The target is a bacterial glutaredoxin-related protein, or possibly one domain of it, and the binder is a nanobody (VHH) of 122 residues.

Target sequence: MIRIYGMSTCPDCMSVEEQVKGDSRYEVIDIGEHIRNLKEFMHLRDQSPVFDEAKRSGAVGIPCFVLEDGTVTLNPEDAGLHARPEEEGPSCSLDGKGC

Starting nanobody: QVQLQESGGGSVQPGGSLTLSCAASGYTDSITFMGWFRQAPGKENEGVAAILIKTGKLTYADSVKGRFTISRDNAKDTVYLRMNSLKPEDTAIYYCASFVLPAGSSSLMAYWGQGTQVTVSS

Co-folded model of the target and the binder:
């Protein structure tokens, strides 16, 4: 089972939650719904180097995926999902808005 | 940016009470979550209590339910943690945190206060 840590106020988290709706291969863990879930996420965030860039930039680091083999990743494609579609093209120089 | 300033820490005897406050300033309209965390010596950082701003939903760690109350004053962008029936195991540095979704962004940002010490000793 792949675990997805996210929060309902995060657009990227809402996108992956919709993609996995009704799919028993995935478990969605909302870190805003119970402090126990937030504690689990903060432990991952404190232990894994995948969050180094998020911490540097001040980002929370969600959605976060924990694969069945224990791999922690912030890339939905590593979990068999796709990133939220861009509505206005790539952000700044490479990715459109908000770069 | 959001800046957080904590206050209200101190020393009390077991059974005592303290109220912590966390005043937010800056781009506070984009705050989606505010909460309290604590770290005791030799222990991991632990979530204590939080409020989801959009819904007003409150959540508490099991170890503090019935003793601690989180509340928010929207007019002052301030969150309070009323701590009653304090125990020695509540001794920790208490941190305020906020999650912010900046306009036009899909990434939540986290801002932390500097921490305030709470000591409960006999």
């Amino acid at each position: 089972m792949i675990r997805i840590y996210g929060m309902s106020t995060c657009p990227d988290c809402m996108s992956v939650e919709e993609q996995v709706k009704g799919d028993s291969r995935y478990e969605v863990i909302d870190i805003g719904e119970h402090i126990r879930n937030l504690k689990e996420f903060m432990h991952l965030r404190d232990q894994s180097p995948v969050f180094d860039e998020a911490k540097r930039s001040g980002a929370v680091g969600i959605p976060c995926f924990v694969l069945e083999d224990g791999t922690v990743t912030l890339n939905p494609e590593d979990a068999g999902l796709h990133a939220r579609p861009e509505e206005e093209g790539p952000s700044c120089s490479l990715d459109g808005k908000g770069c | 940016q959001v800046q957080l300033q904590e206050s209200g820490g101190g020393s009390v005897q077991p059974g005592g009470s303290l109220t912590l406050s966390c005043a937010a300033s800056g781009y506070t309209d984009s705050i989606t979550f505010m909460g309290w965390f604590r770290q005791a010596p030799g222990k991991e950082n632990e979530g204590v209590a939080a409020i989801l701003i959009k819904t007003g939903k409150l959540t508490y760690a099991d170890s503090v339910k019935g003793r601690f109350t989180i509340s928010r004053d929207n007019a002052k962008d301030t969150v309070y943690l009323r701590m009653n029936s304090l125990k020695p195991e509540d001794t920790a540095i208490y941190y305020c945190a906020s999650f912010v979704l900046p306009a036009g962004s899909s990434s939540l940002m986290a801002y932390w206060g500097q921490g305030t010490q709470v000591t409960v000793s006999s």

The site on the target combines loop residues, including Met7, Thr9, Ile31 to His34, Gly58 to Val60 and Ile62, with helical residues such as Pro11, Asp12, Ile35, Leu38, Met42 and Ser57. Numbering is sequential along each chain and follows no antibody scheme. All complexes are modeled, and all binding outcomes are predictions rather than measurements. Each trial modifies, and is compared with, the best design so far, called the reference.

## Trial 1: Met109Arg

With Met109Arg introduced in CDR3, the predicted affinity of the binder for the target rises. The starting nanobody cannot be placed reliably on the target, so there are no earlier contacts to compare. Arg109 hydrogen-bonds to the backbone of target Ser57 and rests against Gly58. A long side chain ending in hydrogen-bond donors suits an exposed backbone carbonyl, which may help anchor the loop. The variant becomes the reference.

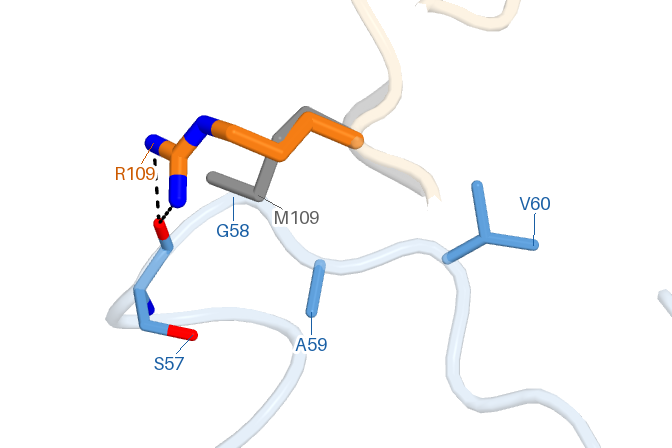
Met109Arg, with the old side chain in gray, the new one in orange and target Ser57, Gly58, Ala59 and Val60 in blue. The close-ups each come from a single predicted structure, whose polar contacts are dashed; the discussion ignores those that don't recur across predictions.

## Trial 2: Thr32His + Phe33Met + Ser105Ala + Ala110Ile

The computed consequence of these four substitutions is strengthened binding. In CDR1, His32 retains threonine's hydrogen bond to target Thr9, while Met33 still contacts target Met7 and Gly32 but no longer Leu38. In CDR3, residue 105 only grazes target Pro11 in either form. Ile110 keeps a backbone hydrogen bond with target Gly58 and adds nonpolar contact with Val60.

Elsewhere, binder Ser107 gains a hydrogen bond to the backbone of target Ile62, while binder Lys57, Phe99 and Ser106 lose contact with target Glu33, Met7 and Pro11, respectively. No single substitution can be credited, and all four are carried forward.

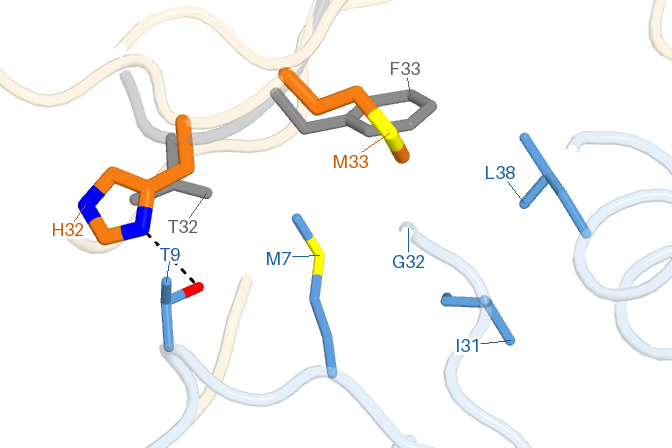
Phe33Met and Thr32His with target Met7, Thr9, Ile31, Gly32 and Leu38.

## Trial 3: Thr59Ala

The Thr59Ala variant's modeled grip on the target is looser than before. Both residues at this CDR2 position lie against target His34 and Ile35, but alanine lacks the hydroxyl that bonds to the Ile35 backbone. Loss of that bond is the likely cost, and Thr59 stays.

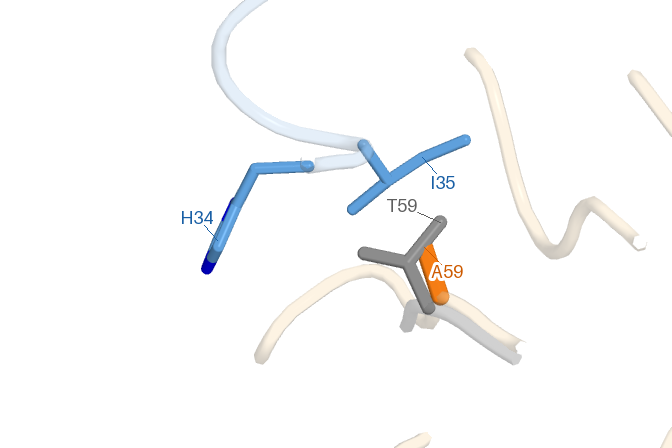
Thr59Ala with target His34 and Ile35.

## Trial 4: Ser107Met

With Ser107Met introduced in CDR3, predicted affinity falls sharply. Methionine touches target Ala59 but gives up serine's hydrogen bond to the Ile62 backbone. Binder Ser106 also loses both its bonds to target Asp12, and binder His32 its bond to target Thr9. The longer, nonpolar side chain appears to disturb the seating of the binder well beyond its own position. The reference is unchanged.

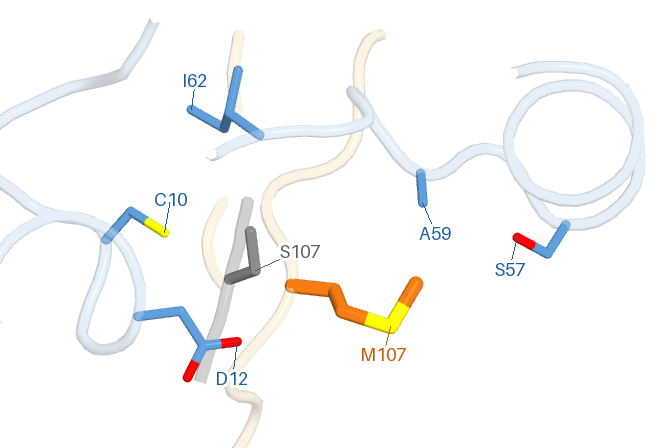
Ser107Met with target Cys10, Asp12, Ser57, Ala59 and Ile62.

## Trial 5: Ser106Leu

The predicted consequence of Ser106Leu is weakened binding. This CDR3 serine holds target Asp12 through two hydrogen bonds, one between backbones and one from its side chain. Leucine forms neither and instead leans on target Pro11 and Arg84. Such packing seems a poor exchange for polar bonds to an acidic residue, and Ser106 is retained.

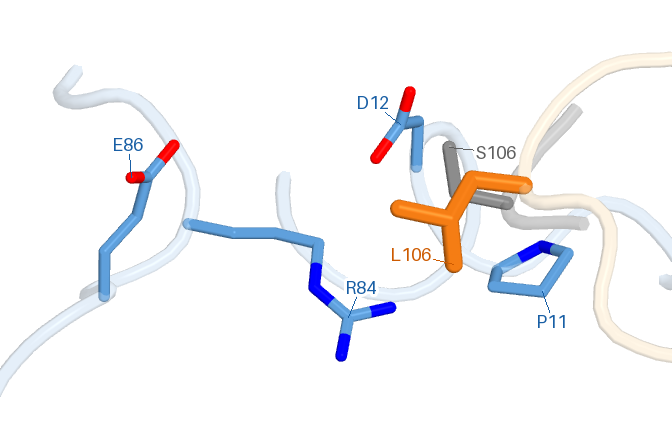
Ser106Leu with target Pro11, Asp12, Arg84 and Glu86.

## Trial 6: His32Gln + Met34Val

The His32Gln + Met34Val variant is expected to grip the target more tightly than the reference. In CDR1, Gln32 stays against target Thr9, here without histidine's hydrogen bond, and residue 34 has no persistent target contact before or after. Binder Leu108 also loses contact with target Cys10. These changes do not explain the gain, and the two effects cannot be separated. Both substitutions enter the reference.

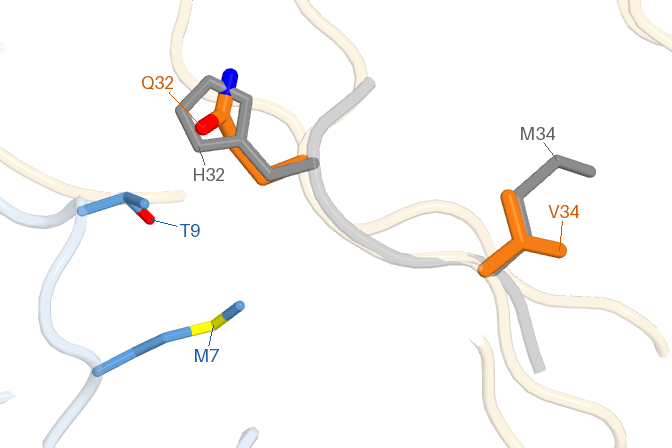
His32Gln and Met34Val with target Met7 and Thr9.

## Trial 7: Phe99Pro

With Phe99Pro introduced, computed affinity drops steeply. In the reference, this CDR3 ring lies against the hydrophobic side chains of target Leu38 and Val60, whereas the variant has no dependable binding orientation. Proline removes the ring and a backbone hydrogen-bond donor and restricts the loop's shape, any of which could contribute. Phe99 stays.

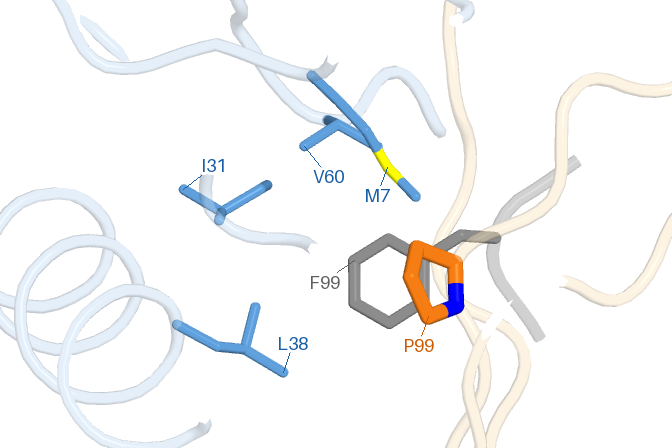
Phe99Pro with target Met7, Ile31, Leu38 and Val60.

## Trial 8: Met33Val + Ser106Tyr

The modeled consequence of Met33Val + Ser106Tyr is greatly weakened binding. The shorter Val33 reaches target Met7 but not Gly32. Tyr106 meets target Pro11 and Arg84 and keeps the backbone bond to Asp12, but loses the side-chain bond.

Binder Gln32 also parts from target Thr9, and binder Ser107 loses its bond to target Ile62, although binder Leu108 regains target Cys10. Both loops are affected, so the penalty cannot be assigned to one substitution. Neither is kept.

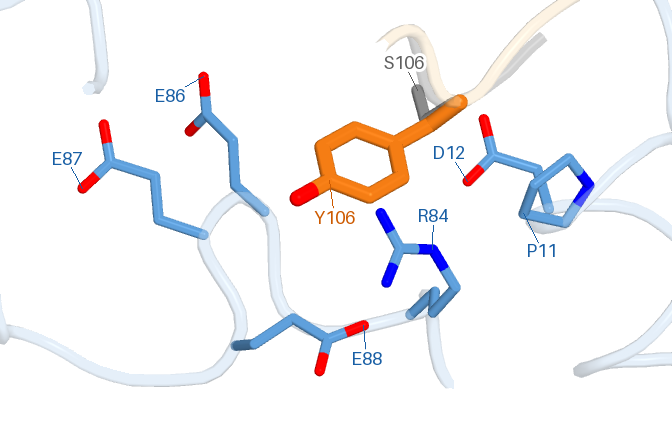
Ser106Tyr with target Pro11, Asp12, Arg84 and Glu86 to Glu88.

## Trial 9: Gln32Leu + Phe99Ile

The Gln32Leu + Phe99Ile variant's predicted grip is far looser than before. Its placement is too uncertain to define new contacts. The pair removes a polar amide beside target Thr9 and an aromatic ring beside target Leu38 and Val60. Together with Phe99Pro, this suggests that the ring matters, although Leu32 may be partly or wholly responsible here. The reference stands.

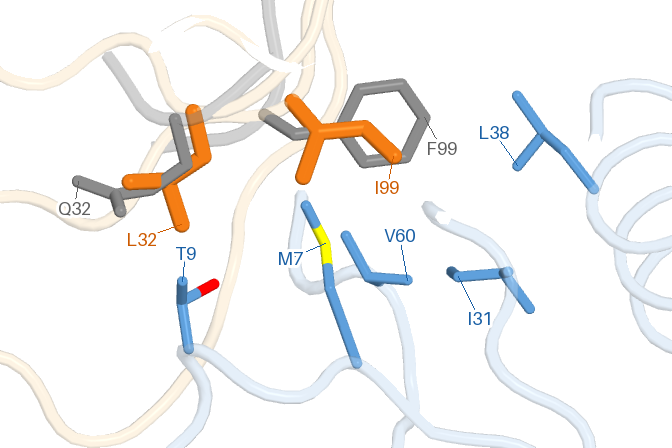
Phe99Ile and Gln32Leu with target Met7, Thr9, Ile31, Leu38 and Val60.

## Trial 10: Leu58Ala

With Leu58Ala introduced in CDR2, predicted affinity rises substantially. Neither residue makes lasting contact with the target, but Phe37 in the binder framework now meets target Met42. The effect is presumably indirect: a smaller side chain may let the neighboring framework settle against the target helix. Ala58 is carried forward.

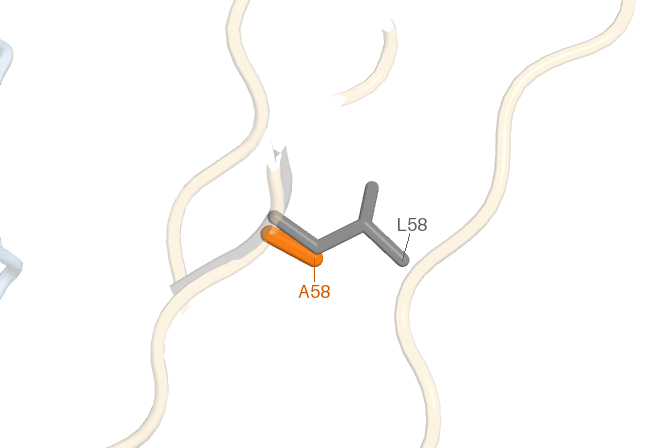
Leu58Ala, with no target residue near enough to be drawn.

## Trial 11: Thr59Glu + Ile110Lys

The computed consequence of Thr59Glu + Ile110Lys is much weaker binding. In the reference, Thr59 bonds to the backbone of target Ile35 and Ile110 rests on target Val60, but the variant yields no reliable complex. Glutamate replaces a compact hydroxyl-bearing side chain with a longer charged one, and lysine brings charge to a nonpolar contact. Either could be unfavorable, and both are discarded.

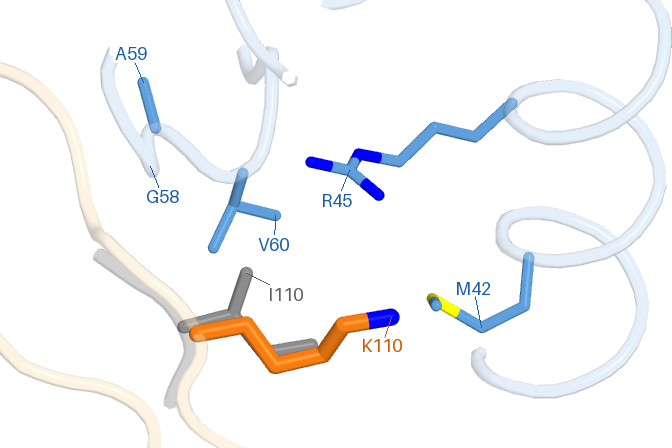
Ile110Lys with target Met42, Arg45, Gly58, Ala59 and Val60.

## Trial 12: Leu52Ser + Thr59Asn + Leu108Trp + Arg109Tyr

This variant's modeled hold on the target is much looser than that of the reference. No clear binding mode emerges, leaving only the old contacts to interpret. In CDR2, Leu52 covers target Gly32, and Thr59 engages target His34 and Ile35. In CDR3, Leu108 sits among target Met7, Val60 and Ile62 and pairs with the Val60 backbone, while Arg109 bonds to target Ser57. Tryptophan may be too large for leucine's place, but that effect is not isolated. None of the four is kept.

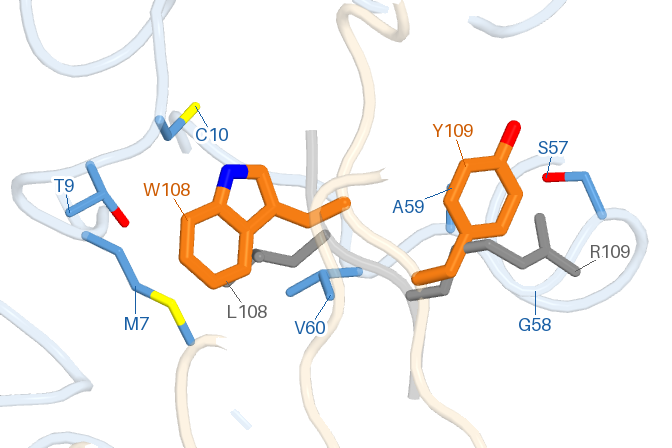
Leu108Trp and Arg109Tyr with target Met7, Thr9, Cys10 and Ser57 to Val60.

## Trial 13: Ser106Arg + Ser107Thr

With Ser106Arg + Ser107Thr introduced, predicted affinity holds roughly steady. Thr107 preserves the hydroxyl and the bond to the backbone of target Ile62. Arg106 keeps the backbone bond with target Asp12, forms a salt bridge to it and bonds to the backbone of target Arg84. It also approaches the positive charge of Arg84, which may offset these gains. The reference keeps both serines.

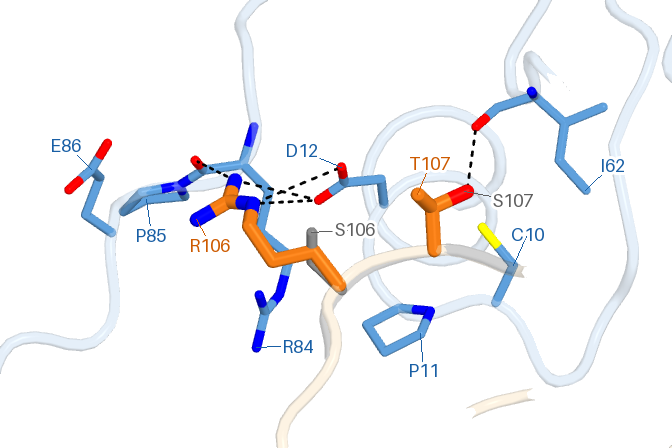
Ser106Arg and Ser107Thr with target Cys10 to Asp12, Ile62 and Arg84 to Glu86.

## Trial 14: Ala105Phe + Arg109Trp

The expected consequence of Ala105Phe + Arg109Trp is weakened binding. Whereas Ala105 only brushes target Pro11, Phe105 reaches the target's terminal Cys99. Trp109 lies over target Gly58 and Ala59 but lacks arginine's bond to the Ser57 backbone. A role for that bond would agree with the first trial, although Phe105 may also contribute. The reference is unchanged.

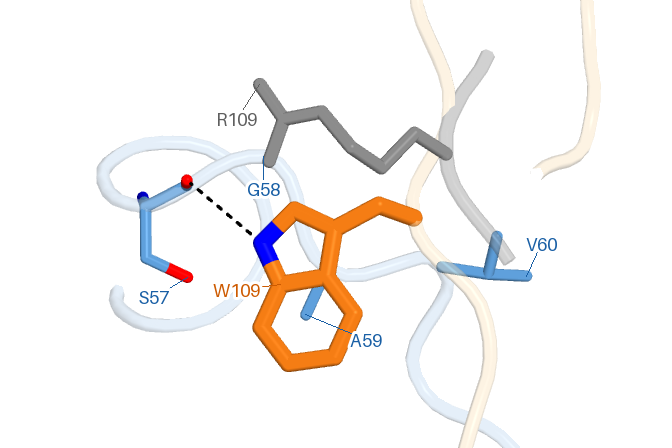
Arg109Trp with target Ser57, Gly58, Ala59 and Val60.

## Trial 15: Ser106Met

The Ser106Met variant's computed grip is looser than before. Like leucine and tyrosine, methionine contacts target Pro11 and Arg84. The backbone bond with target Asp12 survives but the side-chain bond does not, suggesting that backbone pairing alone is insufficient. Ser106 stays.

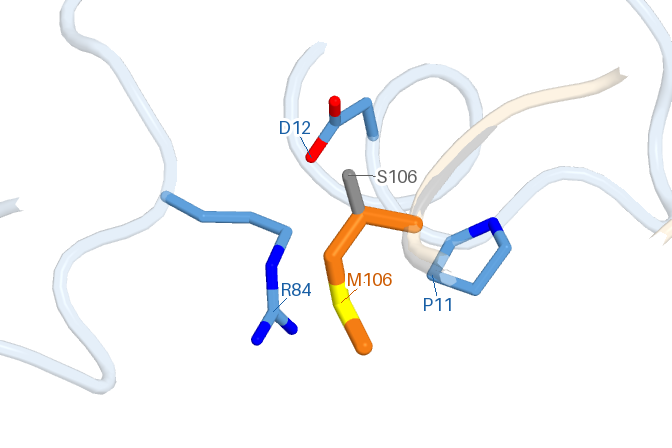
Ser106Met with target Pro11, Asp12 and Arg84.

## Trial 16: Ser106Thr

With Ser106Thr introduced, modeled affinity remains about the same. Threonine keeps a hydroxyl close to the backbone and reproduces both hydrogen bonds to target Asp12. Across the variants at binder position 106, those with a polar side-chain link to Asp12 preserve predicted binding, and those without one weaken it. The extra methyl group offers no evident advantage, and serine is retained.

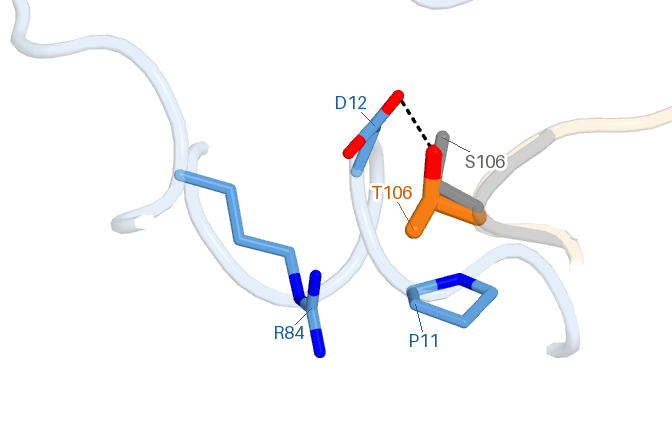
Ser106Thr with target Pro11, Asp12 and Arg84.

## Resulting design and interface preferences

The best design is the reference established in trial 10, carrying Thr32Gln + Phe33Met + Met34Val + Leu58Ala + Ser105Ala + Met109Arg + Ala110Ile. It is predicted to bind far better than the starting nanobody, and its interface is modeled with confidence.

Final nanobody: QVQLQESGGGSVQPGGSLTLSCAASGYTDSIQMVGWFRQAPGKENEGVAAILIKTGKATYADSVKGRFTISRDNAKDTVYLRMNSLKPEDTAIYYCASFVLPAGASSLRIYWGQGTQVTVSS

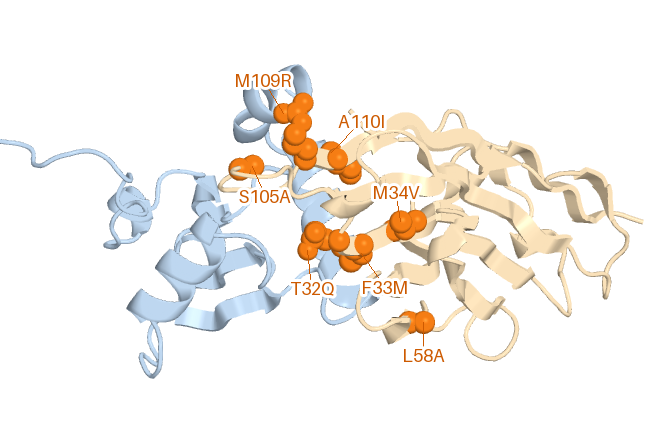
The whole final complex, with the target in pale blue, the binder in pale orange and side chains that differ from the start as orange spheres.

The predictions favor a CDR3 that pairs its backbone with target Asp12, Gly58 and Val60 and adds well-placed polar side chains. On the binder, these are serine or threonine at 106 for target Asp12, a small hydroxyl residue at 107 for the backbone of target Ile62, and arginine at 109 for the backbone of target Ser57. Arg106 is tolerated alongside Thr107. Outside CDR3, binder Thr59 bonds to the backbone of target Ile35, and in the final model binder Gln32 bonds to target Thr9.

Nonpolar binder residues Met33, Phe99, Leu108 and Ile110 together cover target Met7, Leu38, Val60 and Ile62, while framework Phe37 and Trp112 meet target Met42. Alanine is favored over leucine at binder position 58, despite making no steady contact.

The predictions disfavor removing the hydroxyl at binder position 59, placing bulky nonpolar side chains at 106 or 107, and introducing proline at 99. With less certainty, because they occur only in combinations, they also argue against charges at 59 and 110 and large aromatic residues at 108 and 109.